# Minibinder design review: a putative amidase domain from Clostridium

The binder covers a broad surface of loops and short helices on a putative amidase domain-containing protein from Clostridium. Aromatic and aliphatic side chains run across this surface, interspersed with polar groups and exposed backbone. Every statement about binding here is drawn from predicted structures, and neither structures nor outcomes were measured.

Target sequence: MRFLIVMNWTMQRQNIYLRKKAVDYAITYALTPNPQYRYFPLIDDNGGDCANFISQCLLAGGAPMKFSAEYPWWYNHNNTINVLDDTWSISWAVAHSLYYYLKVNQEKGSFGAKGLEVYNKNELDIGDLVFFEDNNNHIFHSAIITAFQNKDPLISHHTFNALNIPIKYSWKYYKIHFLKISL

Starting minibinder, 72 residues: MDENLSPSENKKLYIKNQKKLKKKVAGITTSDIKALAKETAELFPPGSEYDDAVQFLFPLLANAREKKEQEQ

The two are predicted to dock like this:
């Protein structure tokens, strides 16, 4: 008697979001930024490092860079060790653009990391993302879920630098968005 | 504009365009950032907001300023 091995879940593992690797990256660098990447300072309350940090976490989790004509997502070291020579896509660096990059990939089934918006905290896992929206419909902050406390997510982010904080101790927002990440 | 290019060709174009942008930003002030933001949005794909282009330019400005300090 022969048995059949169900191959589909084994063969699809190569494109799975490596949640533990993304979270390990976030825990390592939330309070001490990775010196191999440019840290984006605030200048007159503009700029900041939140999306750059979250993009690094996604990359550590296996998210591929994307250089398509539409909706690219990439970071380039330009073959130097001086991070002041680095370049990046807008979706890598800016929370609003990163949010829509993930959502568009999900909605279209496109190549690249995908974010499925969920509305119940029970659907969240470590490595999933949180985005904050202001009262002008603009996404201004992004964070990664790195732990849970009593089933409530704890987030880590940059600008300001935070490790495993409750959402309520982060920035104030008008809407919050939860994105379940897949590749 | 560049929908006929391969991913490898697009990568080179994006990097080239951002290097040109870094040179432009090195010569401006934060008060002039919004004047550059429209040009920045046109270099990148649809879905980039004007305010997002502003937020994108501040790290480039920081890099230009800090690079100048290193060279002194």
């Amino acid at each position: 008697m022969r048995f059949l091995i169900v191959m589909n879940w084994t063969m699809q593992r190569q494109n799975i979001y490596l949640r533990k690797k993304a979270v390990d990256y976030a825990i390592t660098y939330a309070l001490t930024p990775n010196p191999q990447y440019r840290y984006f300072p605030l200048i007159d309350d503009n700029g900041g490092d939140c999306a750059n940090f979250i993009s690094q976490c996604l990359l550590a989790g296996g998210a591929p860079m994307k250089f398509s004509a539409e909706y690219p997502w990439w970071y380039n070291h330009n073959n130097t060790i001086n991070v002041l020579d680095d370049t990046w896509s807008i979706s890598w660096a800016v929370a609003h653009s990163l949010y829509y990059y993930l959502k568009v990939n999900q909605e279209k089934g496109s190549f690249g990391a995908k974010g499925l918006e969920v509305y119940n905290k029970n659907e969240l896992d470590i490595g999933d993302l949180v985005f904050f929206e202001d009262n002008n419909n603009h996404i201004f902050h992004s964070a990664i879920i790195t732990a849970f406390q009593n089933k409530d997510p704890l987030i880590s982010h940059h600008t300001f630098n935070a490790l495993n904080i409750p959402i309520k101790y982060s920035w104030k927002y008008y809407k919050i968005h939860f994105l379940k990440i897949s590749l | 504009m560049d929908e006929n290019l391969s991913p490898s060709e697009n990568k080179k174009l994006y990097i080239k365009n951002q290097k040109k942008l870094k040179k432009k930003v090195a010569g401006i002030t934060t008060s002039d950032i919004k004047a550059l933001a429209k040009e920045t949005a046109e270099l990148f794909p649809p879905g980039s907001e004007y305010d997002d282009a502003v937020q994108f330019l501040f790290p480039l400005l920081a890099n230009a300023r800090e690079k100048k300090e290193q060279e002194q």

Binder helix 1 lies along target F67, P72, W74 and T87. Helix 3 runs from target H96 past W88 and F40 to R38 and L84, and the loop leading into it passes target P72. Each mutant is built on the running best and compared with it.

## Helix 3 and the loop before it

A64V enlarges a helix 3 alanine that has no lasting contact with the target. The mutant is predicted to be on par with the running best. The valine finds no partner either, which probably explains the indifference, and A64 stays.

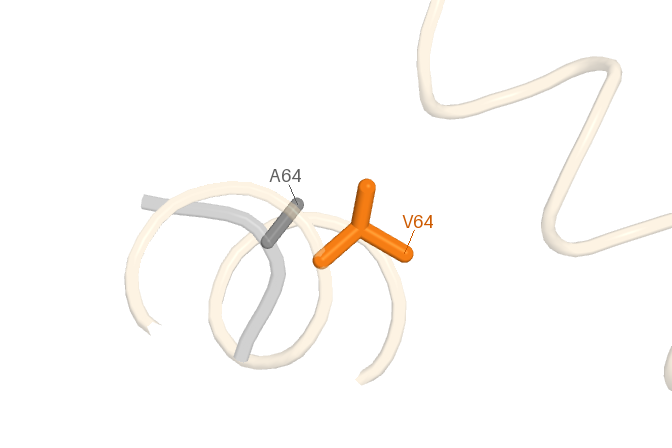
A64V, with the old side chain gray and the new one orange; target residues, blue in other close-ups, are too distant to appear. Only one of the repeated predictions is pictured each time, with dashes for its possible hydrogen bonds; some don't hold up in repeat predictions, and the text doesn't count them.

E66F replaces a helix 3 glutamate that forms a salt bridge with target R38 and rests against target L84. Predicted affinity drops sharply, and the change is discarded. The mutant has no reliably modelled pose, but a phenyl ring cannot pair with arginine's charge as a carboxylate does, so losing the salt bridge is a plausible cause.

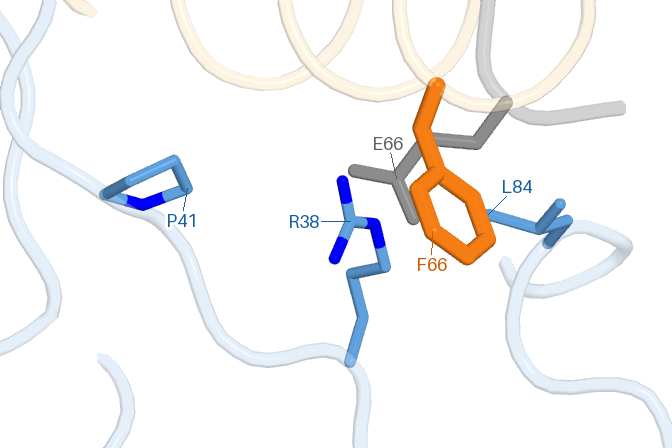
E66F beside target R38, P41 and L84.

Q55H alters a helix 3 glutamine that hydrogen-bonds to target N46 and the backbone of target G47 while touching target V94. Against the running best, it is predicted to give a poorer binder, so Q55 stays. The mutant cannot be placed on the target with confidence. Histidine's shorter, stiffer side chain may be unable to reproduce the amide's bonding geometry.

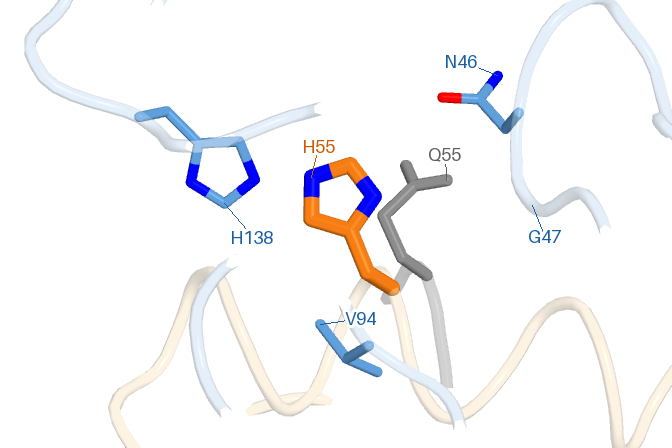
Q55H with target N46, G47, V94 and H138.

G47A adds a methyl group to a binder loop glycine that makes no steady target contact. The result is expected to bind better and becomes the running best. Contacts do not explain this, since the alanine makes no steady ones either. It may reduce the loop's flexibility and so lower the cost of adopting the bound shape.

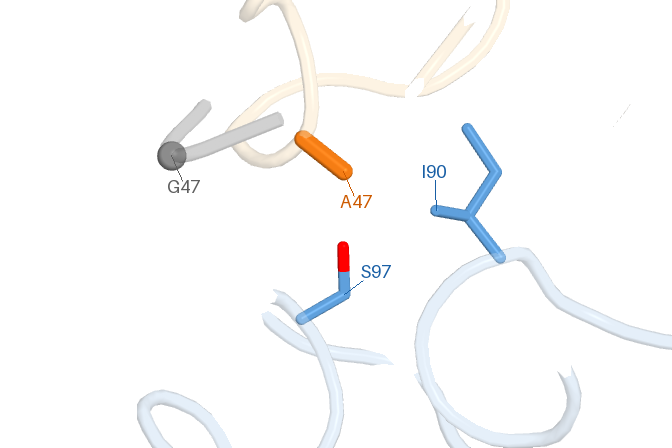
Binder G47A near target I90 and S97.

## Around target L84 and W88

K22R changes a helix 1 lysine that hydrogen-bonds to the backbone of target L84. Predicted affinity goes up, and R22 is carried forward. The arginine keeps that bond and also reaches the backbone of target D86, as its broad, flat end allows. Contacts further along helix 1 also rearrange around target F67, A69 and W74, so the gain cannot be pinned on the added bond.

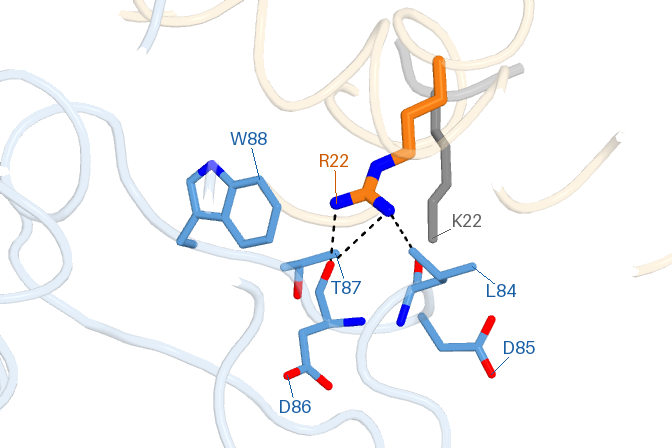
K22R along the target stretch from L84 to W88.

L60E puts a charge in place of a helix 3 leucine lying against target W88. It is predicted to leave a much poorer binder than the running best, and L60 is retained. No trustworthy pose emerges. The likely problem is that a carboxylate must shed water to sit against the indole ring, while offering little of leucine's nonpolar surface.

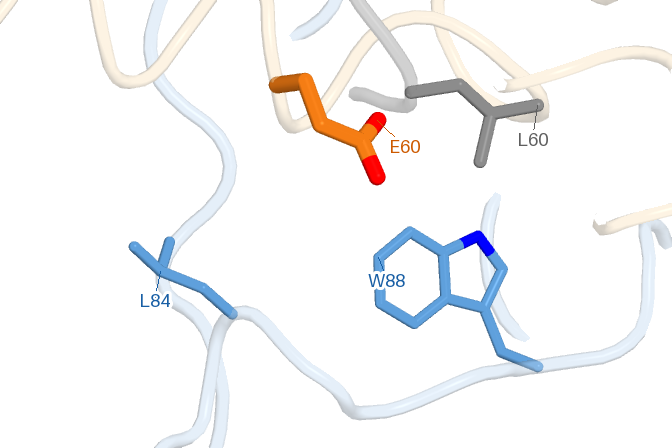
L60E, laid onto the earlier design's pose, with target L84 and W88.

## The loop beside target Y71

P46Y exchanges a binder loop proline that touches target Y71 for an aromatic residue. Modelled binding is about level with the running best, so the proline stays. The tyrosine spreads over target Y71, P72 and I90, and binder A47 also meets I90. Wider packing alone seems to buy little here, perhaps because it is offset by the loss of proline's rigidity.

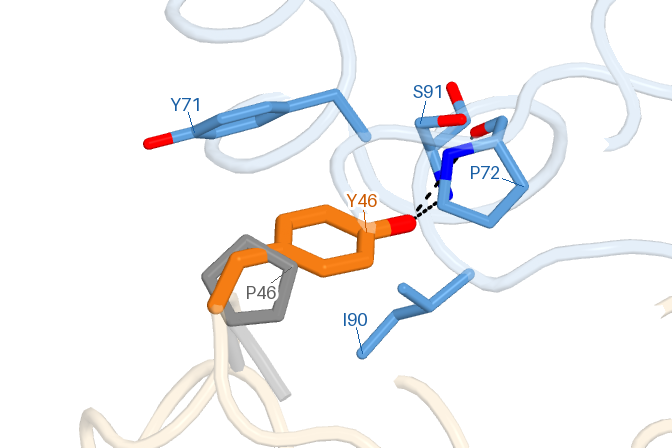
P46Y with target Y71, P72, I90 and S91.

## Helix 3 from target P41 to H96

A62L enlarges a helix 3 alanine that sits against target P41. Predicted affinity falls steeply, and the change is dropped. The leucine still touches P41, but hydrogen bonds disappear between binder K11 and target N76, binder T30 and target D44, and binder Q55 and target N46. Such scattered losses suggest that the extra bulk does not fit and shifts the whole binder.

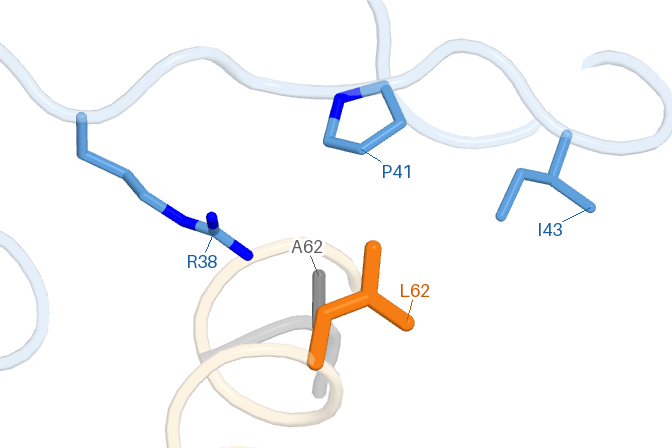
A62L facing target R38, P41 and I43.

P59L replaces a proline within helix 3 that contacts target F40 and W88. Against the running best, it is predicted to make a better binder, and it is kept. The leucine holds both contacts and extends to target G47 and A93, while binder F44 gains target I90 and binder N63 gains target W88. It probably fills space that proline leaves empty, and restoring a backbone NH may also steady the helix.

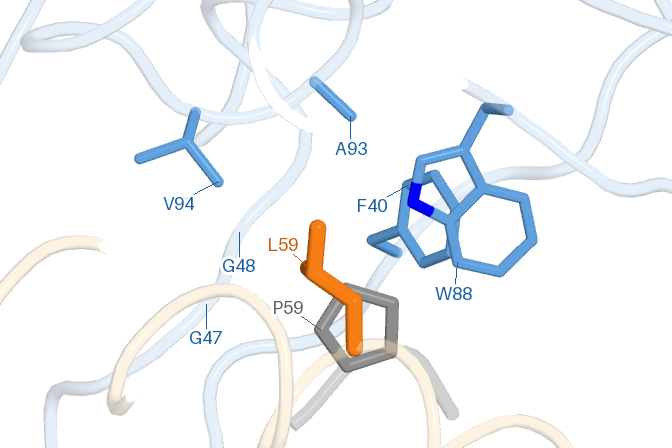
P59L among target F40, G47, W88 and A93.

D52E lengthens a helix 3 aspartate that touches target V94 and H96 and hydrogen-bonds to target S97. The mutant is expected to bind less well than the running best, so D52 stays. The glutamate keeps H96 and S97 but loses V94, and a new bond from binder D51 to target H138 does not make up the difference. With charge unchanged, the shorter side chain appears to fit better.

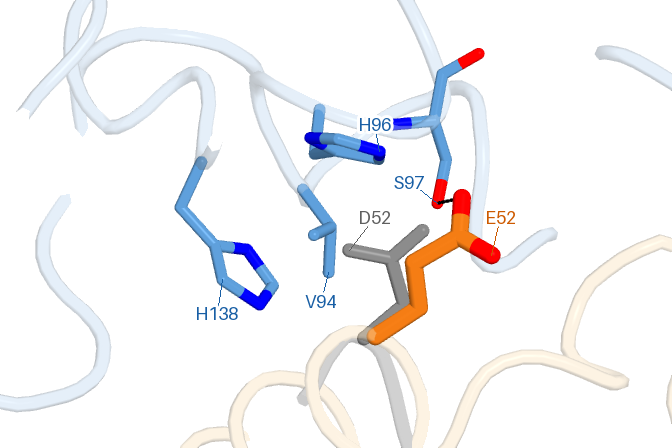
D52E with target V94, H96, S97 and H138.

## The margins of the interface

S8E adds a charge at a helix 1 serine with no regular target partner. Predicted affinity stays about the same, and the change is not kept. The glutamate also makes no lasting contact, so it presumably faces solvent.

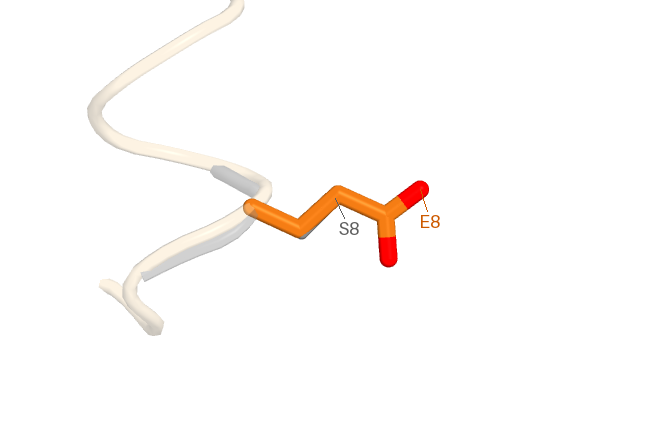
S8E, with no target residue near enough to draw.

S48T adds a methyl branch to a binder loop serine that has no steady hold on the target. It is predicted to leave a better binder and joins the running best. The threonine only grazes target I90. Binder P45 gains target P72, while binder P46 loses target Y71 and binder I15 loses target N76. These mixed shifts give no clear explanation, though branching may favor a useful loop shape.

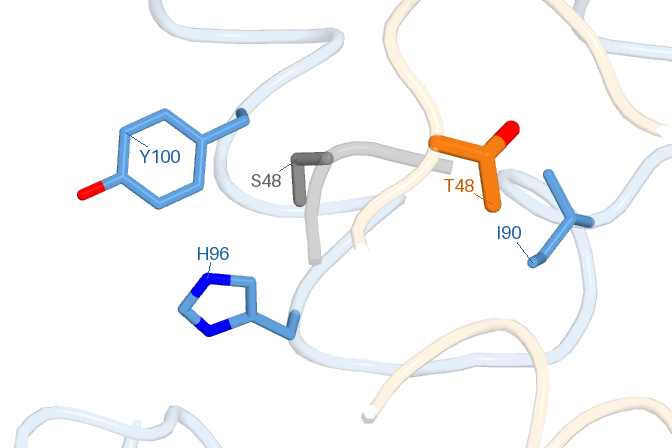
S48T near target I90, H96 and Y100.

Y50F removes the hydroxyl from a tyrosine at the start of helix 3 that does not engage the target. Computed binding is on par with the running best, and Y50 remains. The phenylalanine is equally uninvolved, suggesting that the hydroxyl matters little to the interface.

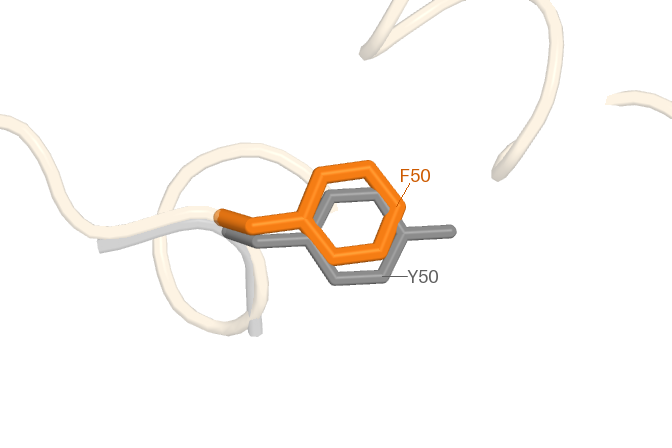
Y50F, with no target residue within drawing distance.

## Helix 3 against target I43 and N46

F58T swaps a helix 3 phenylalanine resting on target I43 and N46 for a small polar residue. Predicted affinity is essentially unchanged, so F58 stays. The threonine reaches both partners, although binder L61 loses target I43 and binder D52 loses its bond to target S97. An aromatic ring seems unnecessary here.

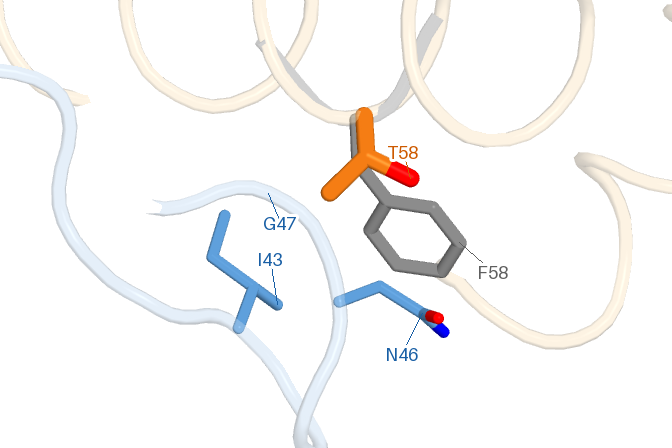
F58T with target I43, N46 and G47.

F58L puts an aliphatic side chain in place of the same ring over target I43 and N46. Against the running best, it is predicted to leave binding much as it was, and it is not adopted. The leucine keeps only N46, with contacts both gained and lost elsewhere. Together with the threonine result, this suggests a tolerant position.

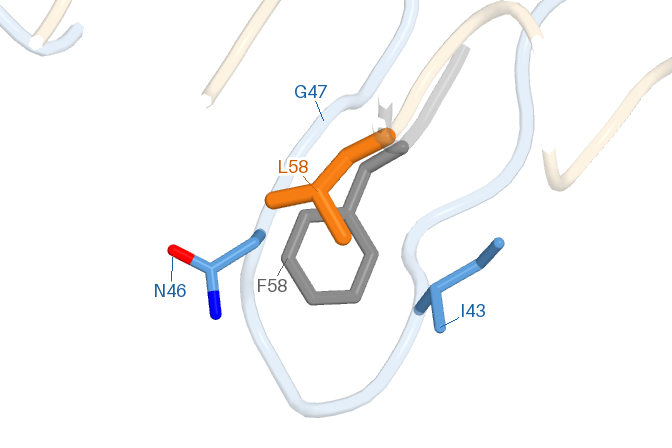
F58L beside target I43, N46 and G47.

## The target stretch from L84 to S91

P46D places a carboxylate at the binder loop proline, which in the running best only brushes target A69 and E70. The mutant is expected to be a better binder, and D46 is carried forward. The aspartate nestles against target Y71, P72, I90 and S91, hydrogen-bonding to the backbone of I90 and S91 and to the S91 side chain. Its own backbone bonds to target S97, while binder D52 gives up its bonds to target S97 and H138.

A short carboxylate is well suited to accepting bonds from backbone NH groups and a serine hydroxyl. That anchoring may be what tyrosine's packing lacks at this position, although the tyrosine mutant did not carry S48T.

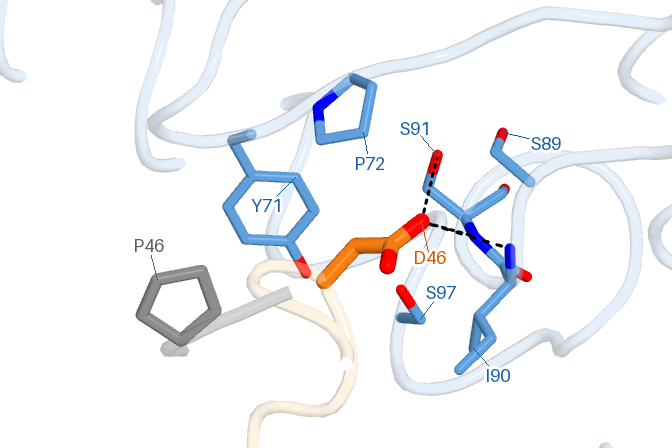
P46D, with the old binder laid onto the new pose, among target Y71, P72, I90, S91 and S97.

R22Y replaces the helix 1 arginine that bonds to the backbone of target L84 and D86. Predicted affinity holds roughly steady, and R22 is retained. The tyrosine makes no lasting target contact, and binder N63 also loses its bond to the backbone of target L84. The arginine's bonds therefore seem dispensable in this background, and contacts alone do not explain its earlier advantage over lysine.

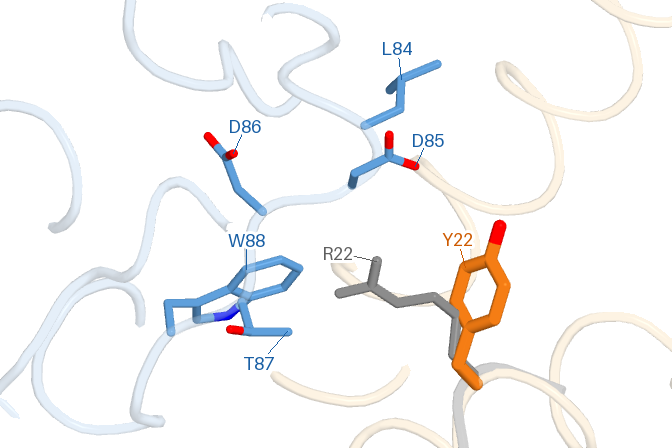
R22Y alongside target L84, D85, D86, T87 and W88.

## The whole interface

The best design overall carries K22R/P46D/G47A/S48T/P59L. It is predicted to bind far better than the starting design, and its interface is modelled with confidence.

Final sequence: MDENLSPSENKKLYIKNQKKLRKKVAGITTSDIKALAKETAELFPDATEYDDAVQFLFLLLANAREKKEQEQ

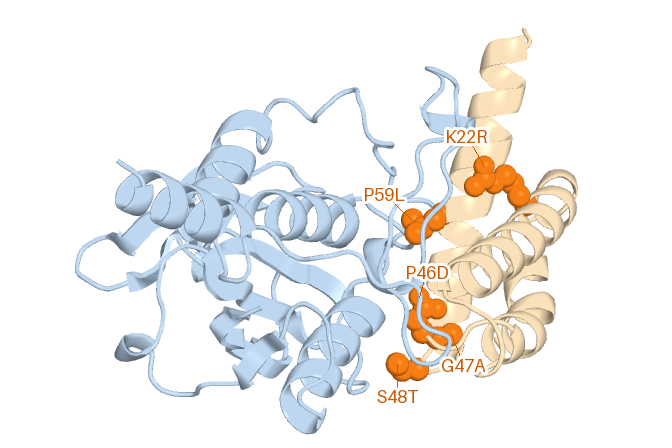
The final complex, with the target pale blue, the binder pale orange and side chains that differ from the start as orange spheres.

The predictions favor a nonpolar center on helix 3, with binder F56 and L60 against target W88 and a leucine at 59 reaching target F40 and A93. Around it they favor closely fitted polar residues: a short aspartate at 52 by target V94 and H96, glutamine at 55 for target N46 and G47, and glutamate at 66 opposite target R38. Binder position 62 is best left small against target P41. Binder K11, Y14, I15 and Q18 cover the patch around target W74 and T87, but no mutant tests them.

In the binder loop, the predictions favor aspartate at 46, bonded to target I90 and S91, followed by alanine and threonine, which may act through loop shape. Arginine is preferred to lysine at binder position 22, though tyrosine does about as well as arginine. Binder positions 8, 50, 58 and 64 tolerate the changes tried without benefiting. The modelled results argue against a charge facing target W88, bulk against target P41, a longer acid at binder 52, histidine at binder 55, and trading the salt bridge to target R38 for an aromatic ring.